A nanobody against a DUF4265 domain protein

The starting design was a nanobody (VHH) modelled against a DUF4265 domain-containing protein from Micromonosporaceae. All structures and binding outcomes described here were computed rather than measured.

Target: MHYVHVEAVRWIDEDWPGWVEVHLNEADGTVVSLIDKVPVFDDADRLAPGVEFPVGLEFPCDVLEWARDQVGNRLAVIRLHFSVEDENGRTIFTVGASTLTSRP

Starting nanobody: QVQLVESGGGLVQAGGSLRLSCAASGSISIIYFMGWYRQAPGKQREVVATSYKRGGADYADSVKGRFTISRDNDKNTVDLQMNNLKPEDTADYYCRALIRRTDGAVGTYWGQGTQVTVSS

A model of the two together, with the target as the first chain:
């Protein structure tokens, strides 16, 4: 199972269940804004009231393709789990391989 | 600008039904959720029902089985069908939505409210 590093950056709505903005950094420097309910992002209960942002999170994804940039850095084309999407409906992103982790 | 406008409130006898509607208009890019809150005199405002963009709905325990929320994404409307109404359902009902505007700003918006009175 692969996970991509993302950061929750602010509360959007604090009424239960809570809504947050989460940033995902693409390899080209684009900062992607993902907005959804807290339970979608937070399986480890890190987004409690009063928390200081940013909060690092590991979000599940599928790696669709491995690639390299012009200087040889490893990249991954990933699909986010739970159909999480940006403001344009994208669910597939290109990230640096260093932003990924694997869990058994 | 974004505006939410409620309609459908009124006076109804206990056991009756009423259907509320809320329409969102303006510079809207995404509506992440639309839903209903209510506030009875002397009480705190409480959530009644919420319909989510990605599907599904949540309901307050006090209304489950009696109220049904439905959303029309083409019209940017949300309706609340209220059946088997009780005097304790008497309140001002407010539409609320979490909206990304076309300029990218994201925030919550409230309607002005519509009064529901359930007589015994």
């Amino acid at each position: 199972m692969h996970y991509v590093h993302v950061e929750a950056v602010r509360w959007i709505d604090e009424d239960w269940p809570g809504w947050v903005e989460v940033h995902l950094n693409e390899a080209d420097g684009t900062v992607v804004s993902l907005i959804d309910k807290v339970p979608v992002f937070d399986d480890a209960d890190r987004l409690a009231p009063g928390v200081e942002f940013p909060v690092g999170l590991e979000f599940p994804c599928d790696v669709l393709e491995w690639a390299r940039d012009q200087v040889g850095n490893r990249l991954a084309v990933i699909r986010l789990h739970f159909s999480v999407e940006d403001e344009n409906g994208r669910t597939i992103f290109t990230v640096g391989a260093s932003t990924l982790t694997s869990r058994p | 600008q974004v505006q939410l406008v409620e309609s459908g409130g009124g006076l109804v006898q206990a056991g009756g039904s009423l259907r509320l509607s809320c329409a969102a208009s303006g510079s809207i890019s995404i509506i992440y959720f639309m839903g209903w809150y209510r506030q009875a005199p002397g009480k705190q405002r409480e959530v009644v029902a919420t319909s989510y963009k990605r599907g599904g709905a949540d309901y307050a325990d006090s209304v489950k089985g009696r109220f049904t929320i439905s959303r029309d994404n083409d019209k940017n409307t949300v309706d609340l069908q209220m059946n088997n109404l009780k005097p304790e359902d008497t309140a001002d009902y407010y539409c609320r939505a979490l909206i990304r505007r076309t300029d990218g700003a994201v925030g919550t918006y409230w309607g002005q409210g519509t009064q529901v009175t359930v007589s015994s």

Numbering runs sequentially along each chain, with no antibody scheme. The binder's Y32, F33, Y52, L98 and V106 covered a largely nonpolar patch formed by the target's strand residues I12, W19 and I35. Around it, the binder's K53, R54 and R96 made salt bridges to target carboxylates, and framework Y37 hydrogen-bonded to target D15. Each mutant was built on the current lead, initially this design, and compared with it.

1. In this model, Y32Q with R100L appeared to leave the binder far worse at binding the target. Y32 in CDR1 had rested against target W19 and I35, and R100 in CDR3 against target E87. The mutant could not be placed reliably, so its contacts were unknown. Glutamine may have been a poor cover for the nonpolar patch, though the two substitutions could not be separated.

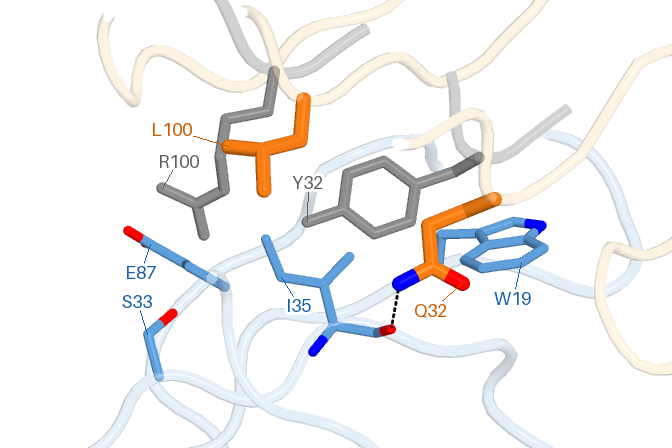
Y32Q and R100L near target W19, S33, I35 and E87, with old side chains gray, new ones orange and target residues blue. The close-ups each come from a single predicted structure, whose polar contacts are dashed; the text follows the consensus of the predictions, so the two can differ.

2. Binding-wise, the F33L and T108Q variant was predicted to be severely impaired. F33 in CDR1 had touched target W19, and T108 in CDR3 had touched target D13. No dependable complex emerged. Leucine lacks a flat aromatic face to lay against tryptophan, and glutamine is longer than threonine, so either might have disturbed the fit.

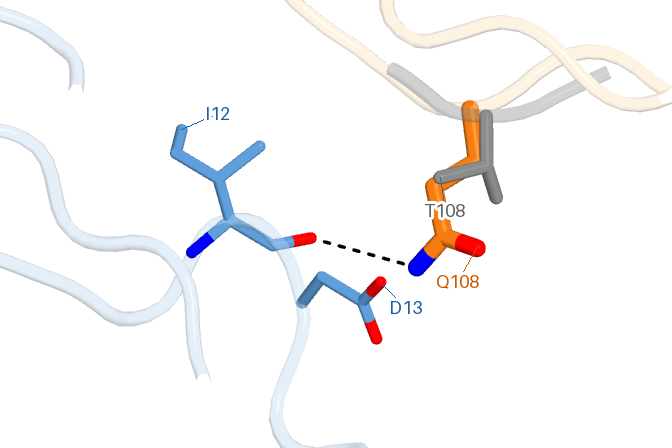
T108Q beside target I12 and D13.

3. Y52G and R54K, when placed in the current lead, shifted predicted binding very unfavorably. In CDR2, Y52 had lain against target W19 and K37, while R54 formed a salt bridge with target D36 and a hydrogen bond to the backbone of target F82. The new binding mode was uncertain. Lysine kept the charge but glycine removed an entire side chain, making position 52 the likelier culprit.

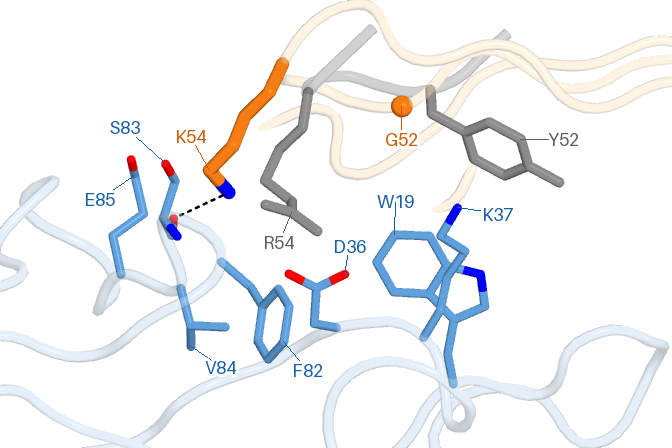
Y52G and R54K near target W19, D36, K37 and F82.

4. The way I see it, R54W, R96F and V106L together were a large predicted loss for binding. R54 had paired with target D36, and R96 in CDR3 with target D13 and D15. V106, also in CDR3, had touched target I12 and I35. The model found no convincing placement, plausibly because two uncharged rings had replaced the partners of those aspartates.

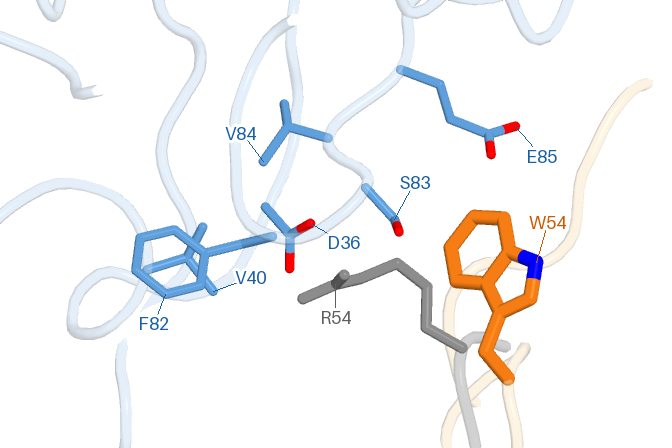
R54W near target D36, F82 and S83, with the mutant overlaid on the earlier design's pose.

5. Once it carried F33I and Y52D, the binder was expected to hold the target far more loosely. Both original rings had contacted target W19, and without them the binder's position was unresolved. Aspartate could in principle pair with target K37, but it would also bring negative charge to an acidic target and leave more of the tryptophan uncovered.

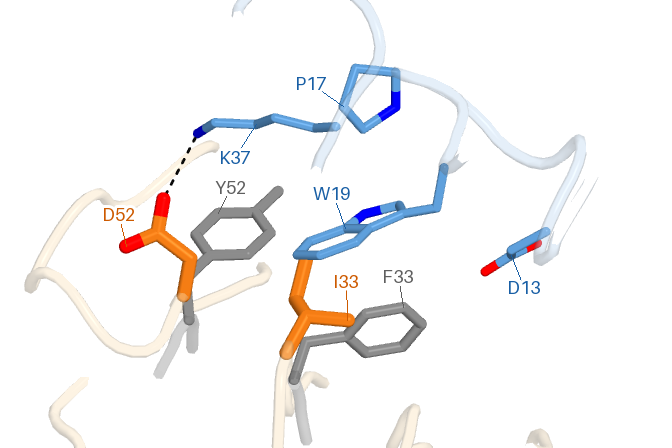
F33I and Y52D near target D13, P17, W19 and K37.

6. Once F33Y, Y52L and R100Y were made, the modelled interaction was badly undermined. Position 33 gained a hydroxyl beside target W19, position 52 lost its ring, and position 100 lost its charge beside target E87. With no trustworthy complex to inspect, the cause stayed open, although hydrophobicity alone may have been insufficient at 52.

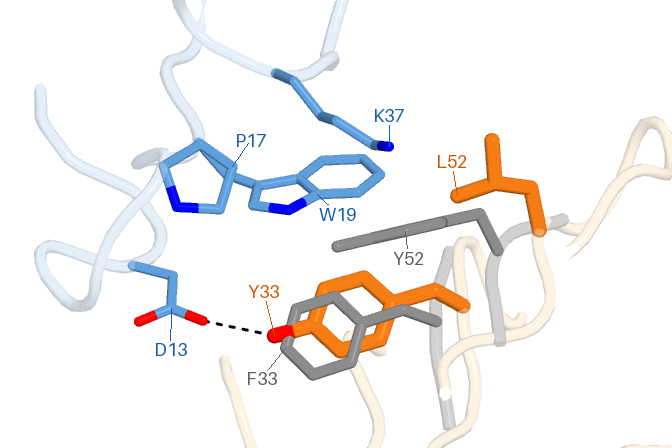
F33Y and Y52L near target D13, P17, W19 and K37.

7. In this model, R54K with A105D appeared to leave the binder better at binding the target. K54 kept arginine's links to target D36 and the F82 backbone, and added contact with target S83. Lysine's smaller charged tip may have suited this loop, which also pointed to Y52G as the trouble in mutant 3. Position 105 in CDR3 made no lasting target contact before or after, but a contribution could not be excluded. Both substitutions entered the current lead.

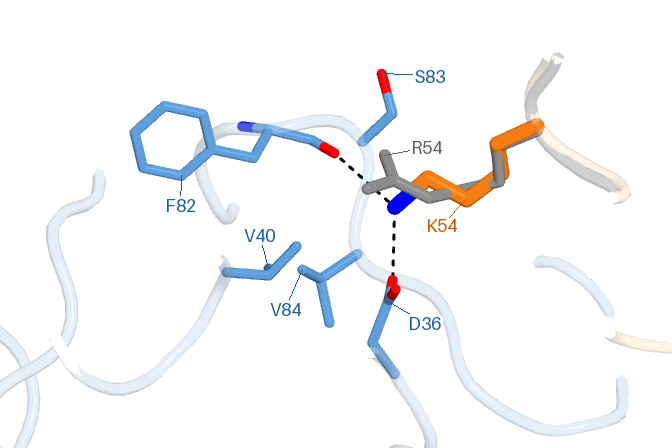
R54K among target D36, V40, F82, S83 and V84.

8. Binding-wise, the K54M and R96G variant was predicted to be greatly impaired, and it had no well-defined placement. Methionine resembles lysine in shape but cannot form a salt bridge with target D36, and glycine offered nothing to target D13 and D15. As in mutant 4, losing both positive charges was the probable explanation.

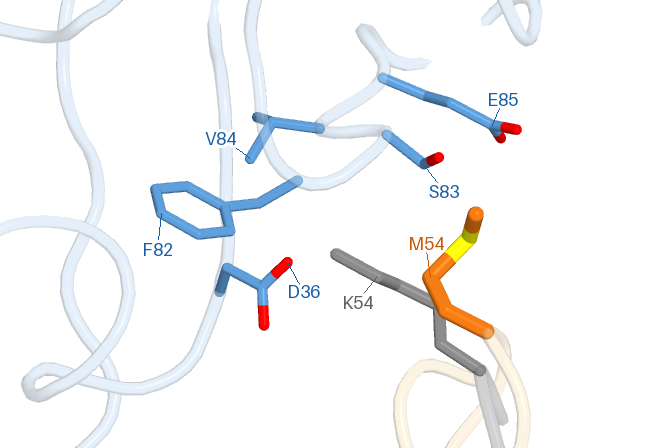
K54M near target D36, F82, S83, V84 and E85.

9. Y32H and Y52F, when placed in the current lead, shifted computed binding unfavorably. H32 still touched target W19 and I35, while F52 kept W19 but lost target K37. The binder's R100 gained a salt bridge to target E87, which evidently did not compensate. The hydroxyl at 52 may have helped reach K37, or histidine may have covered the patch less well.

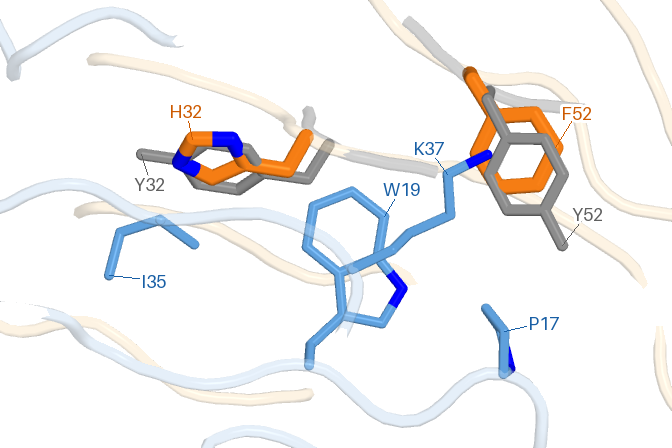
Y32H and Y52F against target P17, W19, I35 and K37.

10. The way I see it, Y32V with Y52Q was a heavy predicted loss for binding. The two tyrosines had spanned target W19, I35 and K37, and their replacements gave no credible docked arrangement. Keeping rings at both positions had cost less in mutant 9, suggesting that broad, flat side chains suited this surface.

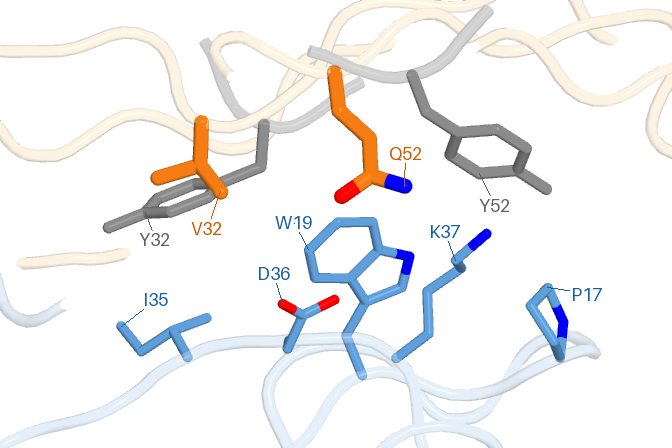
Y32V and Y52Q near target W19, I35, D36 and K37.

11. With F33I and K54S in place, the binder was expected to grip the target much more loosely, and its orientation was uncertain. Isoleucine took away a ring that had lain against target W19. Serine, short and neutral, probably could not replace lysine's reach to target D36 and the F82 backbone.

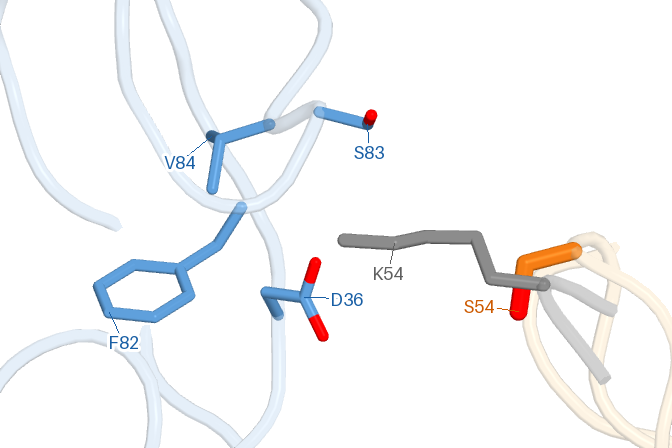
K54S near target D36, F82, S83 and V84.

12. Once K54Y and D105T were made, the computed interaction was seriously undermined, leaving no reliable structure of the pair. Since D105 had no persistent target contact, suspicion fell mainly on the bulky, neutral tyrosine, which could not balance the charge of target D36. An indirect effect of position 105 remained possible.

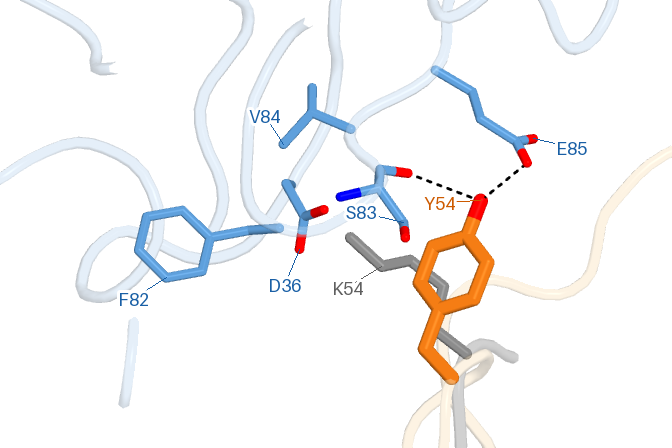
K54Y near target D36, F82, S83, V84 and E85.

13. In this model, I30R with R96K appeared to make the binder better at binding the target. I30 in CDR1 had merely leaned on target E87, whereas R30 formed a salt bridge with target E85 and hydrogen-bonded to the E87 backbone. The binder's K53 lost its own bridge to E85, and K96 retained those to target D13 and D15. Arginine seemed a natural match for the acidic loop, though its effect was not isolated. Both substitutions were carried forward.

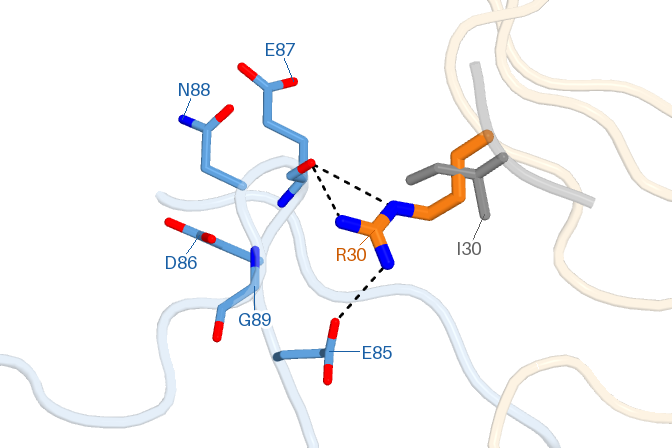
I30R beside target E85, D86, E87, N88 and G89.

14. Binding-wise, the Y32L, R100L and V106L variant was predicted to be sharply impaired. L32 still touched target W19 and I35, L106 still touched target I12 and I35, and the binder's R30 gained contact with target E87. In the current lead, R100 had a hydrogen bond to target S33 and a salt bridge to E87, whereas L100 made no sustained contact. Those losses may have mattered, as may a poorer fit of the leucines at 32 and 106.

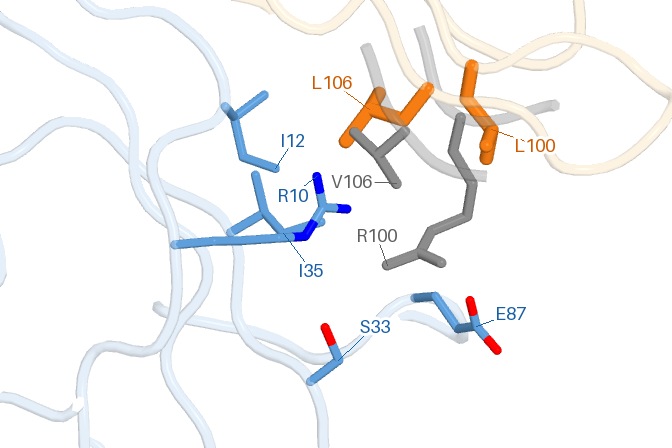
R100L and V106L near target R10, I12, S33, I35 and E87.

15. K96Y and R100N, when placed in the current lead, shifted predicted binding very unfavorably, and the binder could not be positioned with confidence. Tyrosine removed the charge facing target D13 and D15, while asparagine removed the one facing target E87. The outcome matched those of the earlier mutants with an uncharged residue at 96.

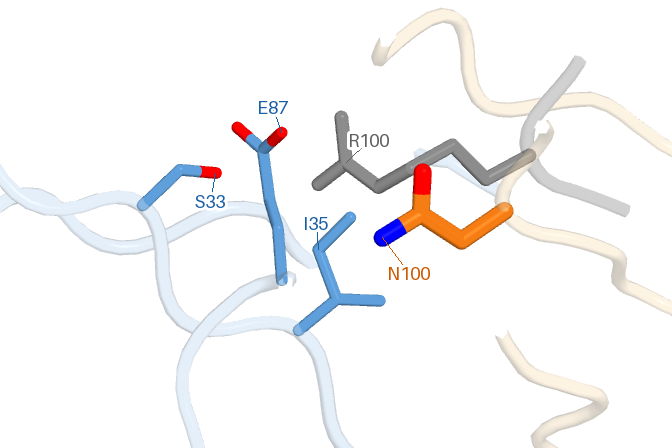
R100N near target S33, I35 and E87.

16. The way I see it, K53R, R100L and G104S together were a predicted gain for binding. In CDR2, K53 had no stable contact in the current lead, but R53 bridged to target E85. L100 gave up arginine's polar links to target S33 and E87 while still touching E87. In CDR3, S104 hydrogen-bonded to E87 where glycine had made no steady contact, and the binder's R30 gained a hydrogen bond to the target D86 backbone. These additions may have offset the loss of arginine, suggesting that L100 could be tolerated in a suitable setting. All three substitutions were kept.

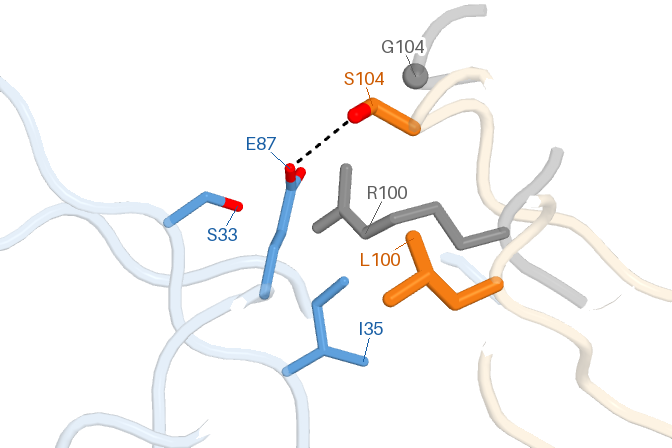
R100L and G104S near target S33, I35 and E87.

Mutant 16 was the best design overall, with a confidently modelled interface and far better predicted binding than the start. It carried I30R, K53R, R54K, R96K, R100L, G104S and A105D.

Final nanobody: QVQLVESGGGLVQAGGSLRLSCAASGSISRIYFMGWYRQAPGKQREVVATSYRKGGADYADSVKGRFTISRDNDKNTVDLQMNNLKPEDTADYYCKALILRTDSDVGTYWGQGTQVTVSS

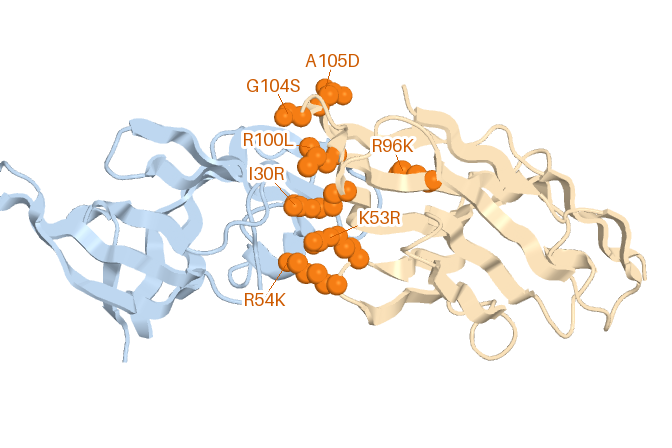
The whole final complex, with the target pale blue, the binder pale orange and side chains that differ from the start as orange spheres.

The predictions favored a nonpolar center with positive charges around it. The binder's Y32, F33 and Y52 covered target W19, with L98 and V106 extending the cover over target I12 and I35. Target D36 was best served by lysine or arginine at binder position 54, and target D13 and D15 by either at 96. The target's E85 to E87 loop suited arginines at 30 and 53 and a small hydrogen-bond donor at 104, in whose company leucine was acceptable at 100.

The predictions argued against neutral residues at 54 or 96, and against replacing the three central aromatics, especially with side chains lacking a ring. Because every mutant combined substitutions, these preferences were inferred from recurring patterns, and no single residue's contribution was established.